Client: Which surface of the target, a CYTH domain-containing protein, does this 74-residue minibinder cover?

Target: MPSNVEIKARVSDPVLLAQRVAELSQSEGTIIRQRDTFFNCSQGRLKLRDFMNGSGQLIFYKRPDSDGPKLSQYSISPTSDPPSLQVVLADALGVKGQVQKVRQLFLIGQTRVHLDTVEGLGHYMELEVVMRPEQSVEEGQQIAVNLMQQLGVSEENLVTGAYMDLILKGPAPAVPL

Starting binder: QLSIDELVDELADIYYDYMETKDSKALYSRIKQLTKDNGRSELYADTMLALLQFIGQPGMEDYMEAEFRDVLNR

Predicted starting complex, target first:
Amino acid sequence: MPSNVEIKARVSDPVLLAQRVAELSQSEGTIIRQRDTFFNCSQGRLKLRDFMNGSGQLIFYKRPDSDGPKLSQYSISPTSDPPSLQVVLADALGVKGQVQKVRQLFLIGQTRVHLDTVEGLGHYMELEVVMRPEQSVEEGQQIAVNLMQQLGVSEENLVTGAYMDLILKGPAPAVPL
Amino acid sequence: QLSIDELVDELADIYYDYMETKDSKALYSRIKQLTKDNGRSELYADTMLALLQFIGQPGMEDYMEAEFRDVLNR
């Protein structure tokens, strides 16, 4: 079954990137606000995603092992009152951390482009190449690489891991990796 | 030709069938045929596939439906 080819990168010049994405997509994009609150949970990761519009989701998932199960092992319960649910869960479990971001969504052909401003981390982008059933992974990777080049996204800026993982490391130490 | 609302309904039905079957070939083939039957080029089929899968992601539906309708109005 075809899947998405996905990348995430740090963005040093978000204004330039937004201009390039808007030109390629012929679009201003769509703004989405998300505030994810992570609670202490012994069984896995529990988060409340608040869309800042009166709706949200309570999401539970387990971390995948290295070559283990895919992240599709999650449980989701929608809520129409995220602020009240956040208070209940914070009181009951305690808050591990919070990720708040503003995401601008664009479409370029078969690729979703996300421009993210993540509070406390800075600017990031994601590409999600939605593959046609006849396309190989290698074709999807080439589409992603071509878009990275057109957008001026360097491979050295690629990152792995979720934003919560990056935030929990705290302010980056001044040690080059 | 279908109205924008009717196209959205048809695309949603195609998406729900995909969620049950996980048959990506049927999903894409039905999107291609639907856009072609309504006077859209095959380029729009790729865009609809990318948008439709995102619309079906939990918690993103309201935001992406607005973008979906904007693309359909082009």
């Amino acid at each position: 079954m075809p899947s998405n080819v996905e990348i995430k990168a740090r963005v040093s010049d978000p204004v330039l990137l937004a201009q390039r994405v808007a030109e390629l997509s012929q679009s201003e994009g769509t703004i989405i606000r998300q505030r994810d609150t992570f609670f202490n949970c012994s069984q896995g990761r529990l988060k409340l995603r608040d869309f800042m519009n009166g709706s949200g989701q309570l999401i539970f998932y387990k971390r995948p092992d290295s070559d283990g199960p895919k992240l599709s092992q999650y449980s989701i319960s929608p809520t129409s009152d995220p602020p009240s649910l956040q208070v209940v869960l914070a009181d009951a479990l305690g808050v591990k951390g919070q990720v708040q971001k503003v995401r601008q969504l664009f479409l370029i052909g078969q690729t979703r482009v996300h421009l993210d401003t993540v509070e406390g981390l800075g600017h990031y982008m994601e590409l999600e190449v939605v593959m046609r059933p006849e396309q190989s992974v290698e074709e999807g990777q080439q589409i992603a690489v071509n878009l990275m080049q057109q957008l001026g996204v360097s491979e050295e800026n690629l990152v792995t891991g979720a934003y919560m993982d990056l935030i929990l490391k705290g302010p980056a130490p001044a040690v080059p990796l | 030709q279908l109205s924008i609302d009717e196209l959205v309904d048809e695309l949603a039905d195609i998406y729900y069938d995909y969620m049950e079957t996980k048959d990506s070939k049927a999903l894409y083939s039905r999107i291609k045929q639907l856009t072609k039957d309504n006077g859209r080029s095959e380029l729009y089929a790729d865009t609809m596939l990318a948008l439709l899968q995102f619309i079906g992601q939990p918690g993103m539906e309201d935001y992406m439906e607005a973008e979906f309708r904007d693309v359909l109005n082009r």

Consultant: It lies across strands bearing the target's Ile32, Leu105, Leu107 and Arg112, and reaches the loop from Val130 to Pro133. All structures and binding effects here are calculated, not measured.

Client: Take binder substitutions Tyr28→Val + Phe54→His + Pro58→His. Tyr28, in helix 2, rests on target Arg132 and Pro133. In helix 3, Phe54 covers target Leu105 and Arg112, and Pro58's backbone hydrogen-bonds to target Gln57.

Consultant: Predicted binding is reduced, and no reliable pose emerges. Losing two large aromatic rings may cost packing.

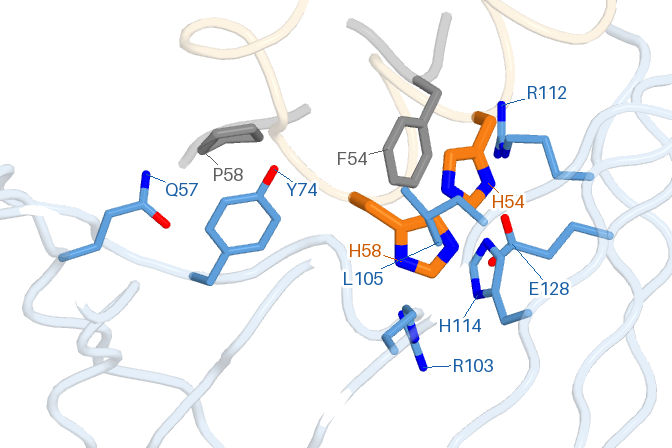
Phe54→His and Pro58→His overlaid on the earlier pose near target Gln57, Leu105 and Arg112, with old side chains gray, new ones orange and target residues blue. Dashes in these pictures mark polar contacts in a single prediction; the text counts only contacts that most of the models share.

Client: And Tyr28→Trp + Phe54→Glu + Tyr63→Asn? The binder's loop residue Tyr63 touches target Ile32.

Consultant: This mutant is inferior by the score, its placement uncertain. Glutamate and asparagine may suit those hydrophobic contacts poorly.

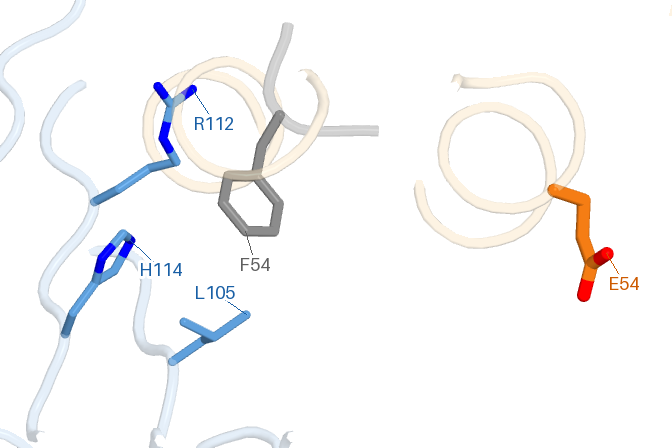
Phe54→Glu overlaid on the earlier pose beside target Leu105, Arg112 and His114.

Client: What about Leu49→Trp + Asn73→Arg? Leu49, in helix 3, meets target Val130; Asn73, in helix 4, has no lasting partner.

Consultant: Predicted binding is improved, making this the current lead. Trp49 spreads over target Val130 through Pro133 and hydrogen-bonds to that loop's backbone. Arg73 finds no partner, so the broad indole is the likelier cause, though it is not tested alone.

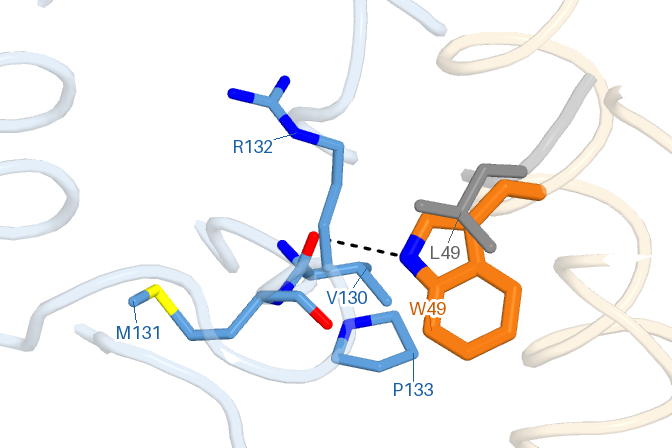
Leu49→Trp against target Val130, Met131, Arg132 and Pro133.

Client: Suppose we add Ser24→Tyr in helix 2, where the serine now has no steady contact.

Consultant: We expect a weaker binder. Tyr24 reaches target Ser25 and Leu107 through Gly109, and hydrogen-bonds to Leu24's backbone, but in a different pose that may fit less well overall.

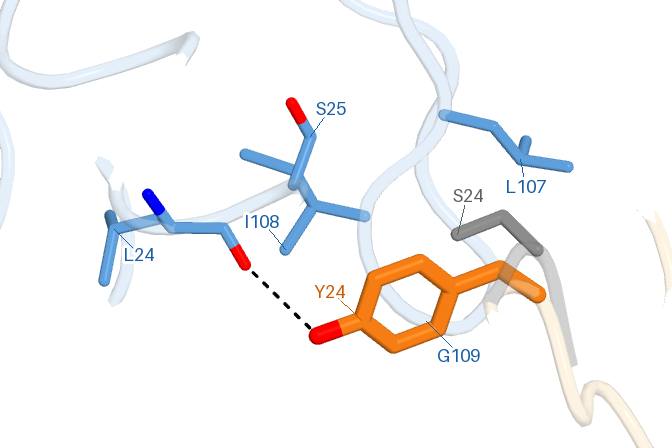
Ser24→Tyr near target Leu24, Ser25 and Leu107, with the old binder overlaid on the new pose.

Client: How about Lys25→Arg + Gln57→Glu? Binder Lys25 leans on target Pro133, while binder Gln57 grazes the target's own Gln57.

Consultant: Predicted binding is sharply reduced, with no dependable pose. The earlier contacts do not explain why such modest changes cost so much.

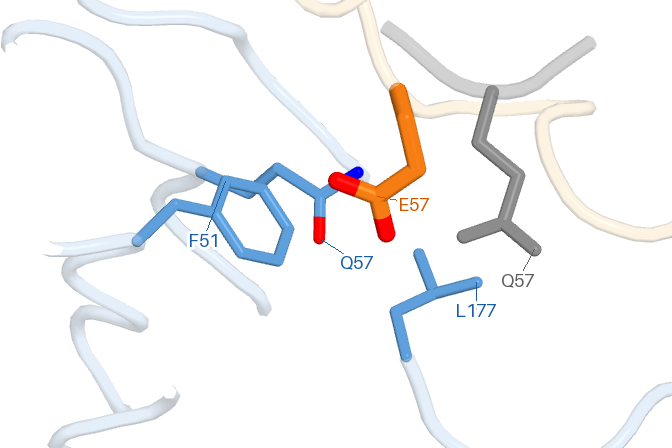
Gln57→Glu overlaid on the earlier pose near target Phe51 and Gln57.

Client: Consider Leu43→Gln + Met60→Leu. Leu43, in helix 3, brushes target Gly109, and loop residue Met60 sits against target Phe51.

Consultant: By the score, it is inferior. Gln43 has no steady partner and Leu60 still meets Phe51, leaving the cause unclear.

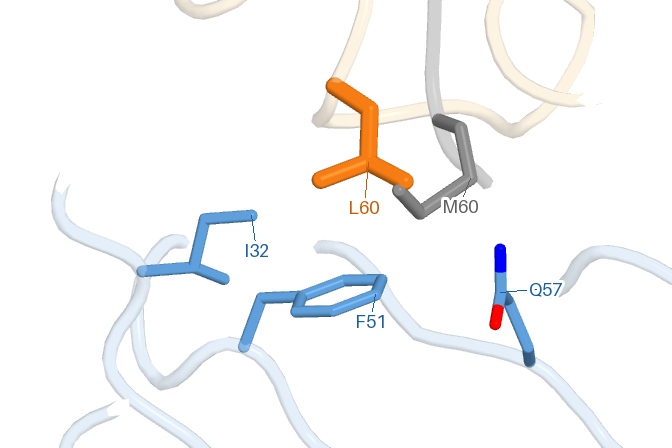
Met60→Leu near target Ile32 and Phe51.

Client: And Leu43→Ala + Phe54→Tyr + Asp62→Asn? Phe54 now contacts target Ile32, Leu105 and Arg112; loop residue Asp62 skims target Asn53 and Ser55.

Consultant: This is expected to be a stronger binder and becomes the current lead. Tyr54 lies on target Leu105, Arg112 and His114, and hydrogen-bonds to Gln34 and Arg103. Asn62 bonds to target Asn53 and Ser55, while Ala43 makes no steady contact. Adding a hydroxyl while keeping the ring plausibly helps, but the credit cannot be separated.

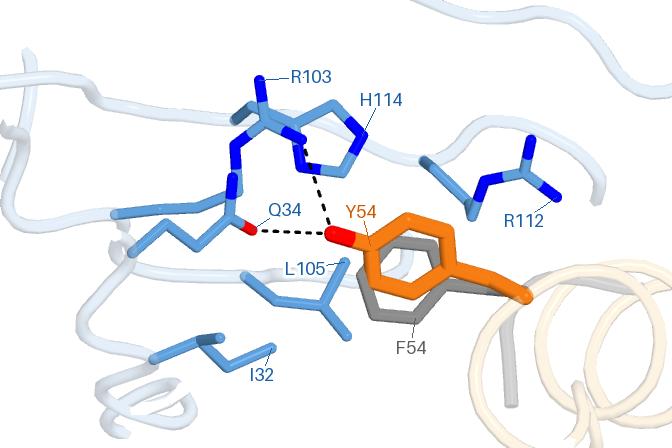
Phe54→Tyr among target Gln34, Arg103, Leu105, Arg112 and His114.

Client: What of Asp46→Thr + Tyr63→His + Arg74→Tyr? Asp46, in helix 3, forms a salt bridge with target Arg132. Tyr63 touches target Ile32 and Phe51, and terminal Arg74 hydrogen-bonds to target Ser27.

Consultant: Predicted binding is greatly reduced, and the pose is unresolved. Neutral threonine cannot form that salt bridge, which may contribute.

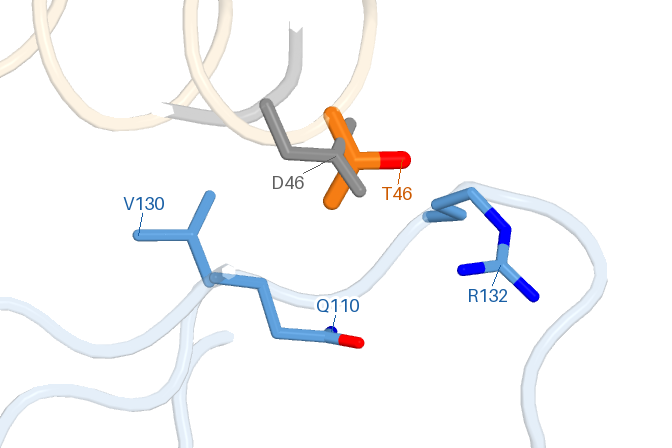
Asp46→Thr near target Gln110, Val130 and Arg132.

Client: Take Thr47→Asn + Ala50→Asn + Asp70→His. In helix 3, Thr47 touches target Leu107 and bonds to Gly109's backbone, while Ala50 nestles against target Gln110 and Val130. Asp70, in helix 4, grazes target Ser27.

Consultant: It is far inferior by the score. All three new residues make hydrogen bonds, but position 47 loses Leu107, position 50 loses Val130, and binder Tyr54 loses Gln34, Arg103 and His114. A bulkier residue at 50 may disturb the close fit.

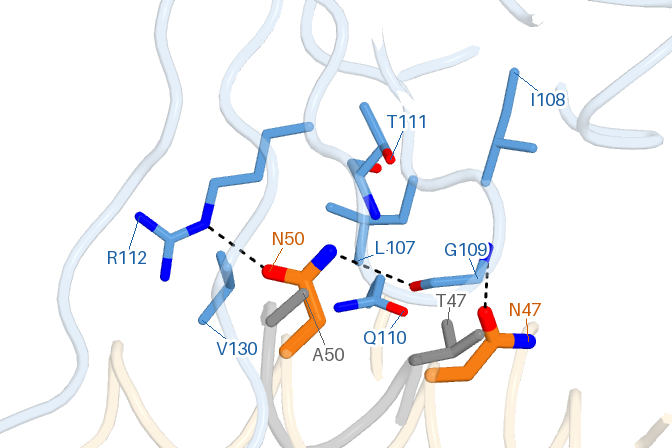
Thr47→Asn and Ala50→Asn near target Leu107, Gly109, Gln110, Arg112 and Val130.

Client: And Pro58→Ser alone? The proline touches target Pro78, and its backbone bonds to target Gln57.

Consultant: Predicted binding is greatly improved, so this becomes the current lead. Ser58 contacts target Ile32, binder Gly56 takes over the backbone bond to Gln57, and binder Met60 settles on Ile32 and Leu105. Removing proline's rigid ring probably lets the end of helix 3 reseat, outweighing a few lost contacts.

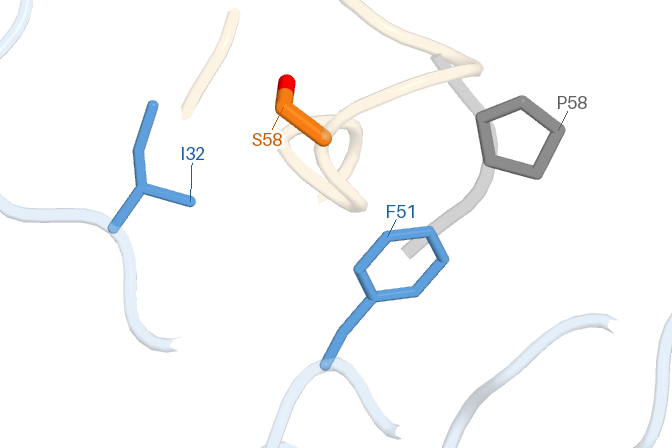
Pro58→Ser near target Ile32 and Phe51, with the old binder overlaid on the new pose.

Client: How does Lys25→Glu + Leu51→Ala + Val71→Thr fare? Lys25 now pairs with target Glu134. Leu51, in helix 3, rests on target Leu107, which Val71 in helix 4 just reaches.

Consultant: We expect a much weaker binder. Glu25 puts a negative charge beside Glu134, Ala51 offers Leu107 less surface, and Thr71 remains peripheral. Repulsion and thinner packing could both matter.

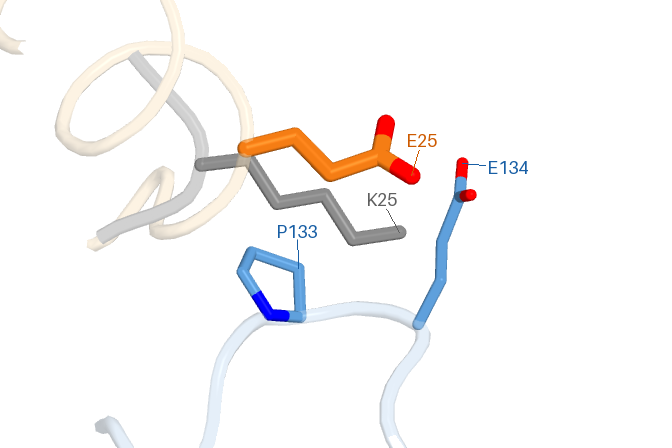
Lys25→Glu beside target Pro133 and Glu134.

Client: What about Ala43→Gln + Met60→Leu? Ala43 lacks a steady partner; Met60 spans target Ile32 and Leu105.

Consultant: Predicted binding is essentially unchanged, so the current lead stays. Gln43 finds no partner, and Leu60 keeps only Ile32. A new salt bridge from binder Glu42 to target Arg132 may compensate.

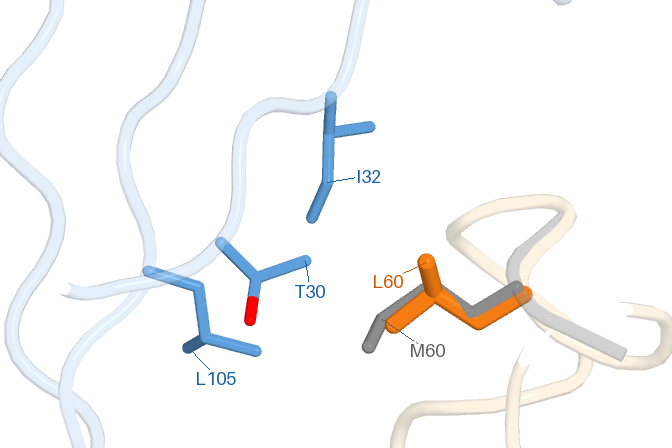
Met60→Leu near target Thr30, Ile32 and Leu105.

Client: Consider Tyr28→His + Asp46→Glu + Gly59→Ser. Tyr28 and Asp46 both engage target Arg132, and loop residue Gly59 skims target Phe51 and Asn53.

Consultant: The score rates it far inferior, without a trustworthy pose. Glutamate keeps the charge, so its extra length, the smaller ring at 28 or glycine's lost flexibility might be responsible.

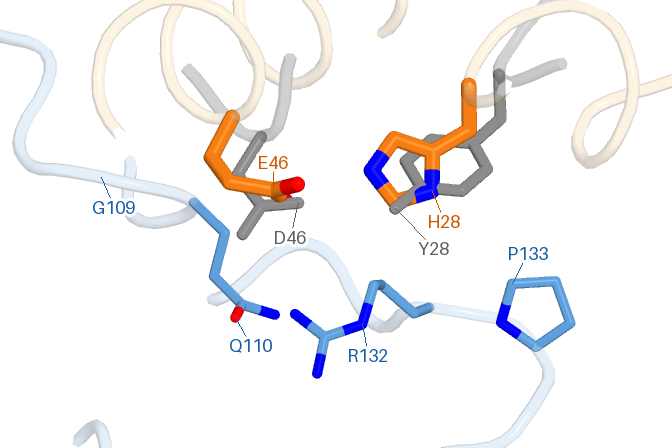
Tyr28→His and Asp46→Glu near target Gln110, Arg132 and Pro133.

Client: And Ser24→Tyr on the current lead, where the serine grazes target Met1?

Consultant: Predicted binding is about the same, and the substitution is not kept. Tyr24 rests on target Met1 and Pro2, a chain end perhaps too mobile to offer much.

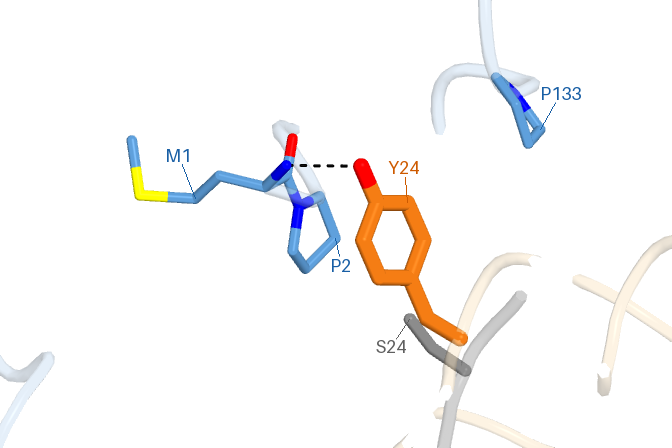
Ser24→Tyr near target Met1 and Pro2.

Client: What about Asp46→Ile + Tyr63→Leu + Arg74→Lys? Asp46 pairs with target Arg132, Tyr63 brushes target Thr30, and Arg74 bonds to the backbone of target Ser25 and Leu107.

Consultant: A far weaker binder is expected. Ile46 touches Arg132 without a salt bridge, Leu63 meets Thr30, and Lys74 holds only Ser25. Binder Trp49, Tyr54 and Gly56 also lose hydrogen bonds, suggesting wider loosening.

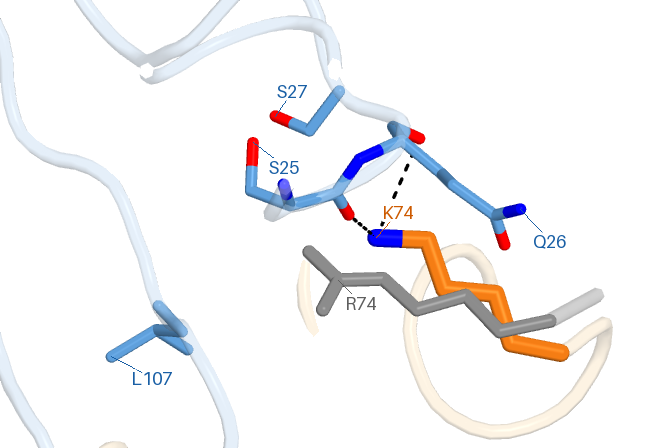
Arg74→Lys near target Ser25 and Leu107.

Client: Which design comes out best overall?

Consultant: The one carrying Leu43→Ala + Leu49→Trp + Phe54→Tyr + Pro58→Ser + Asp62→Asn + Asn73→Arg. It is far superior to the start by the score, with a confidently modelled interface.

Final binder: QLSIDELVDELADIYYDYMETKDSKALYSRIKQLTKDNGRSEAYADTMWALLQYIGQSGMENYMEAEFRDVLRR

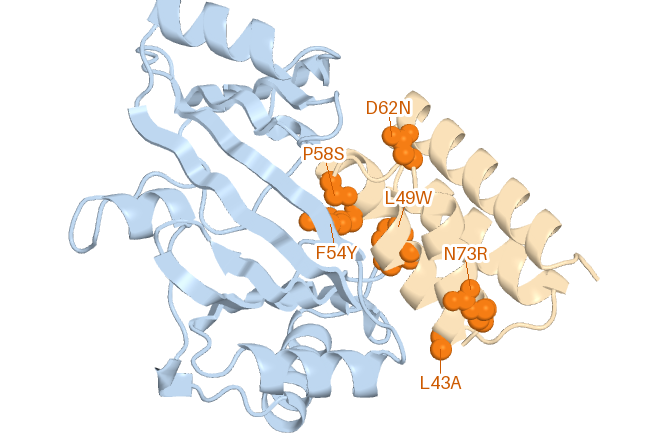
The final complex, with the target pale blue, the binder pale orange and side chains differing from the start as orange spheres.

Client: So what does this target want from a binder?

Consultant: The predictions favor an interface centered on helix 3: a broad aromatic at 49 against the target's Val130 loop, small alanine at 50, and tyrosine at 54 covering target Leu105 and bonding to Arg103. Binder Thr47 and Leu51 cover target Leu107. Serine is preferred to proline at 58, the only gain traced to a single substitution, with Met60 nearby on target Ile32 and Leu105.

Around that core, they favor binder Asp46 and Tyr28 at target Arg132, Lys25 beside target Glu134, and Arg74 bonding to the target backbone. They disfavor losing those charge pairs, enlarging position 50, or putting histidine or glutamate at 54, though all these lessons come from combined substitutions. Extra contacts alone, as with tyrosine at 24, need not improve predicted binding.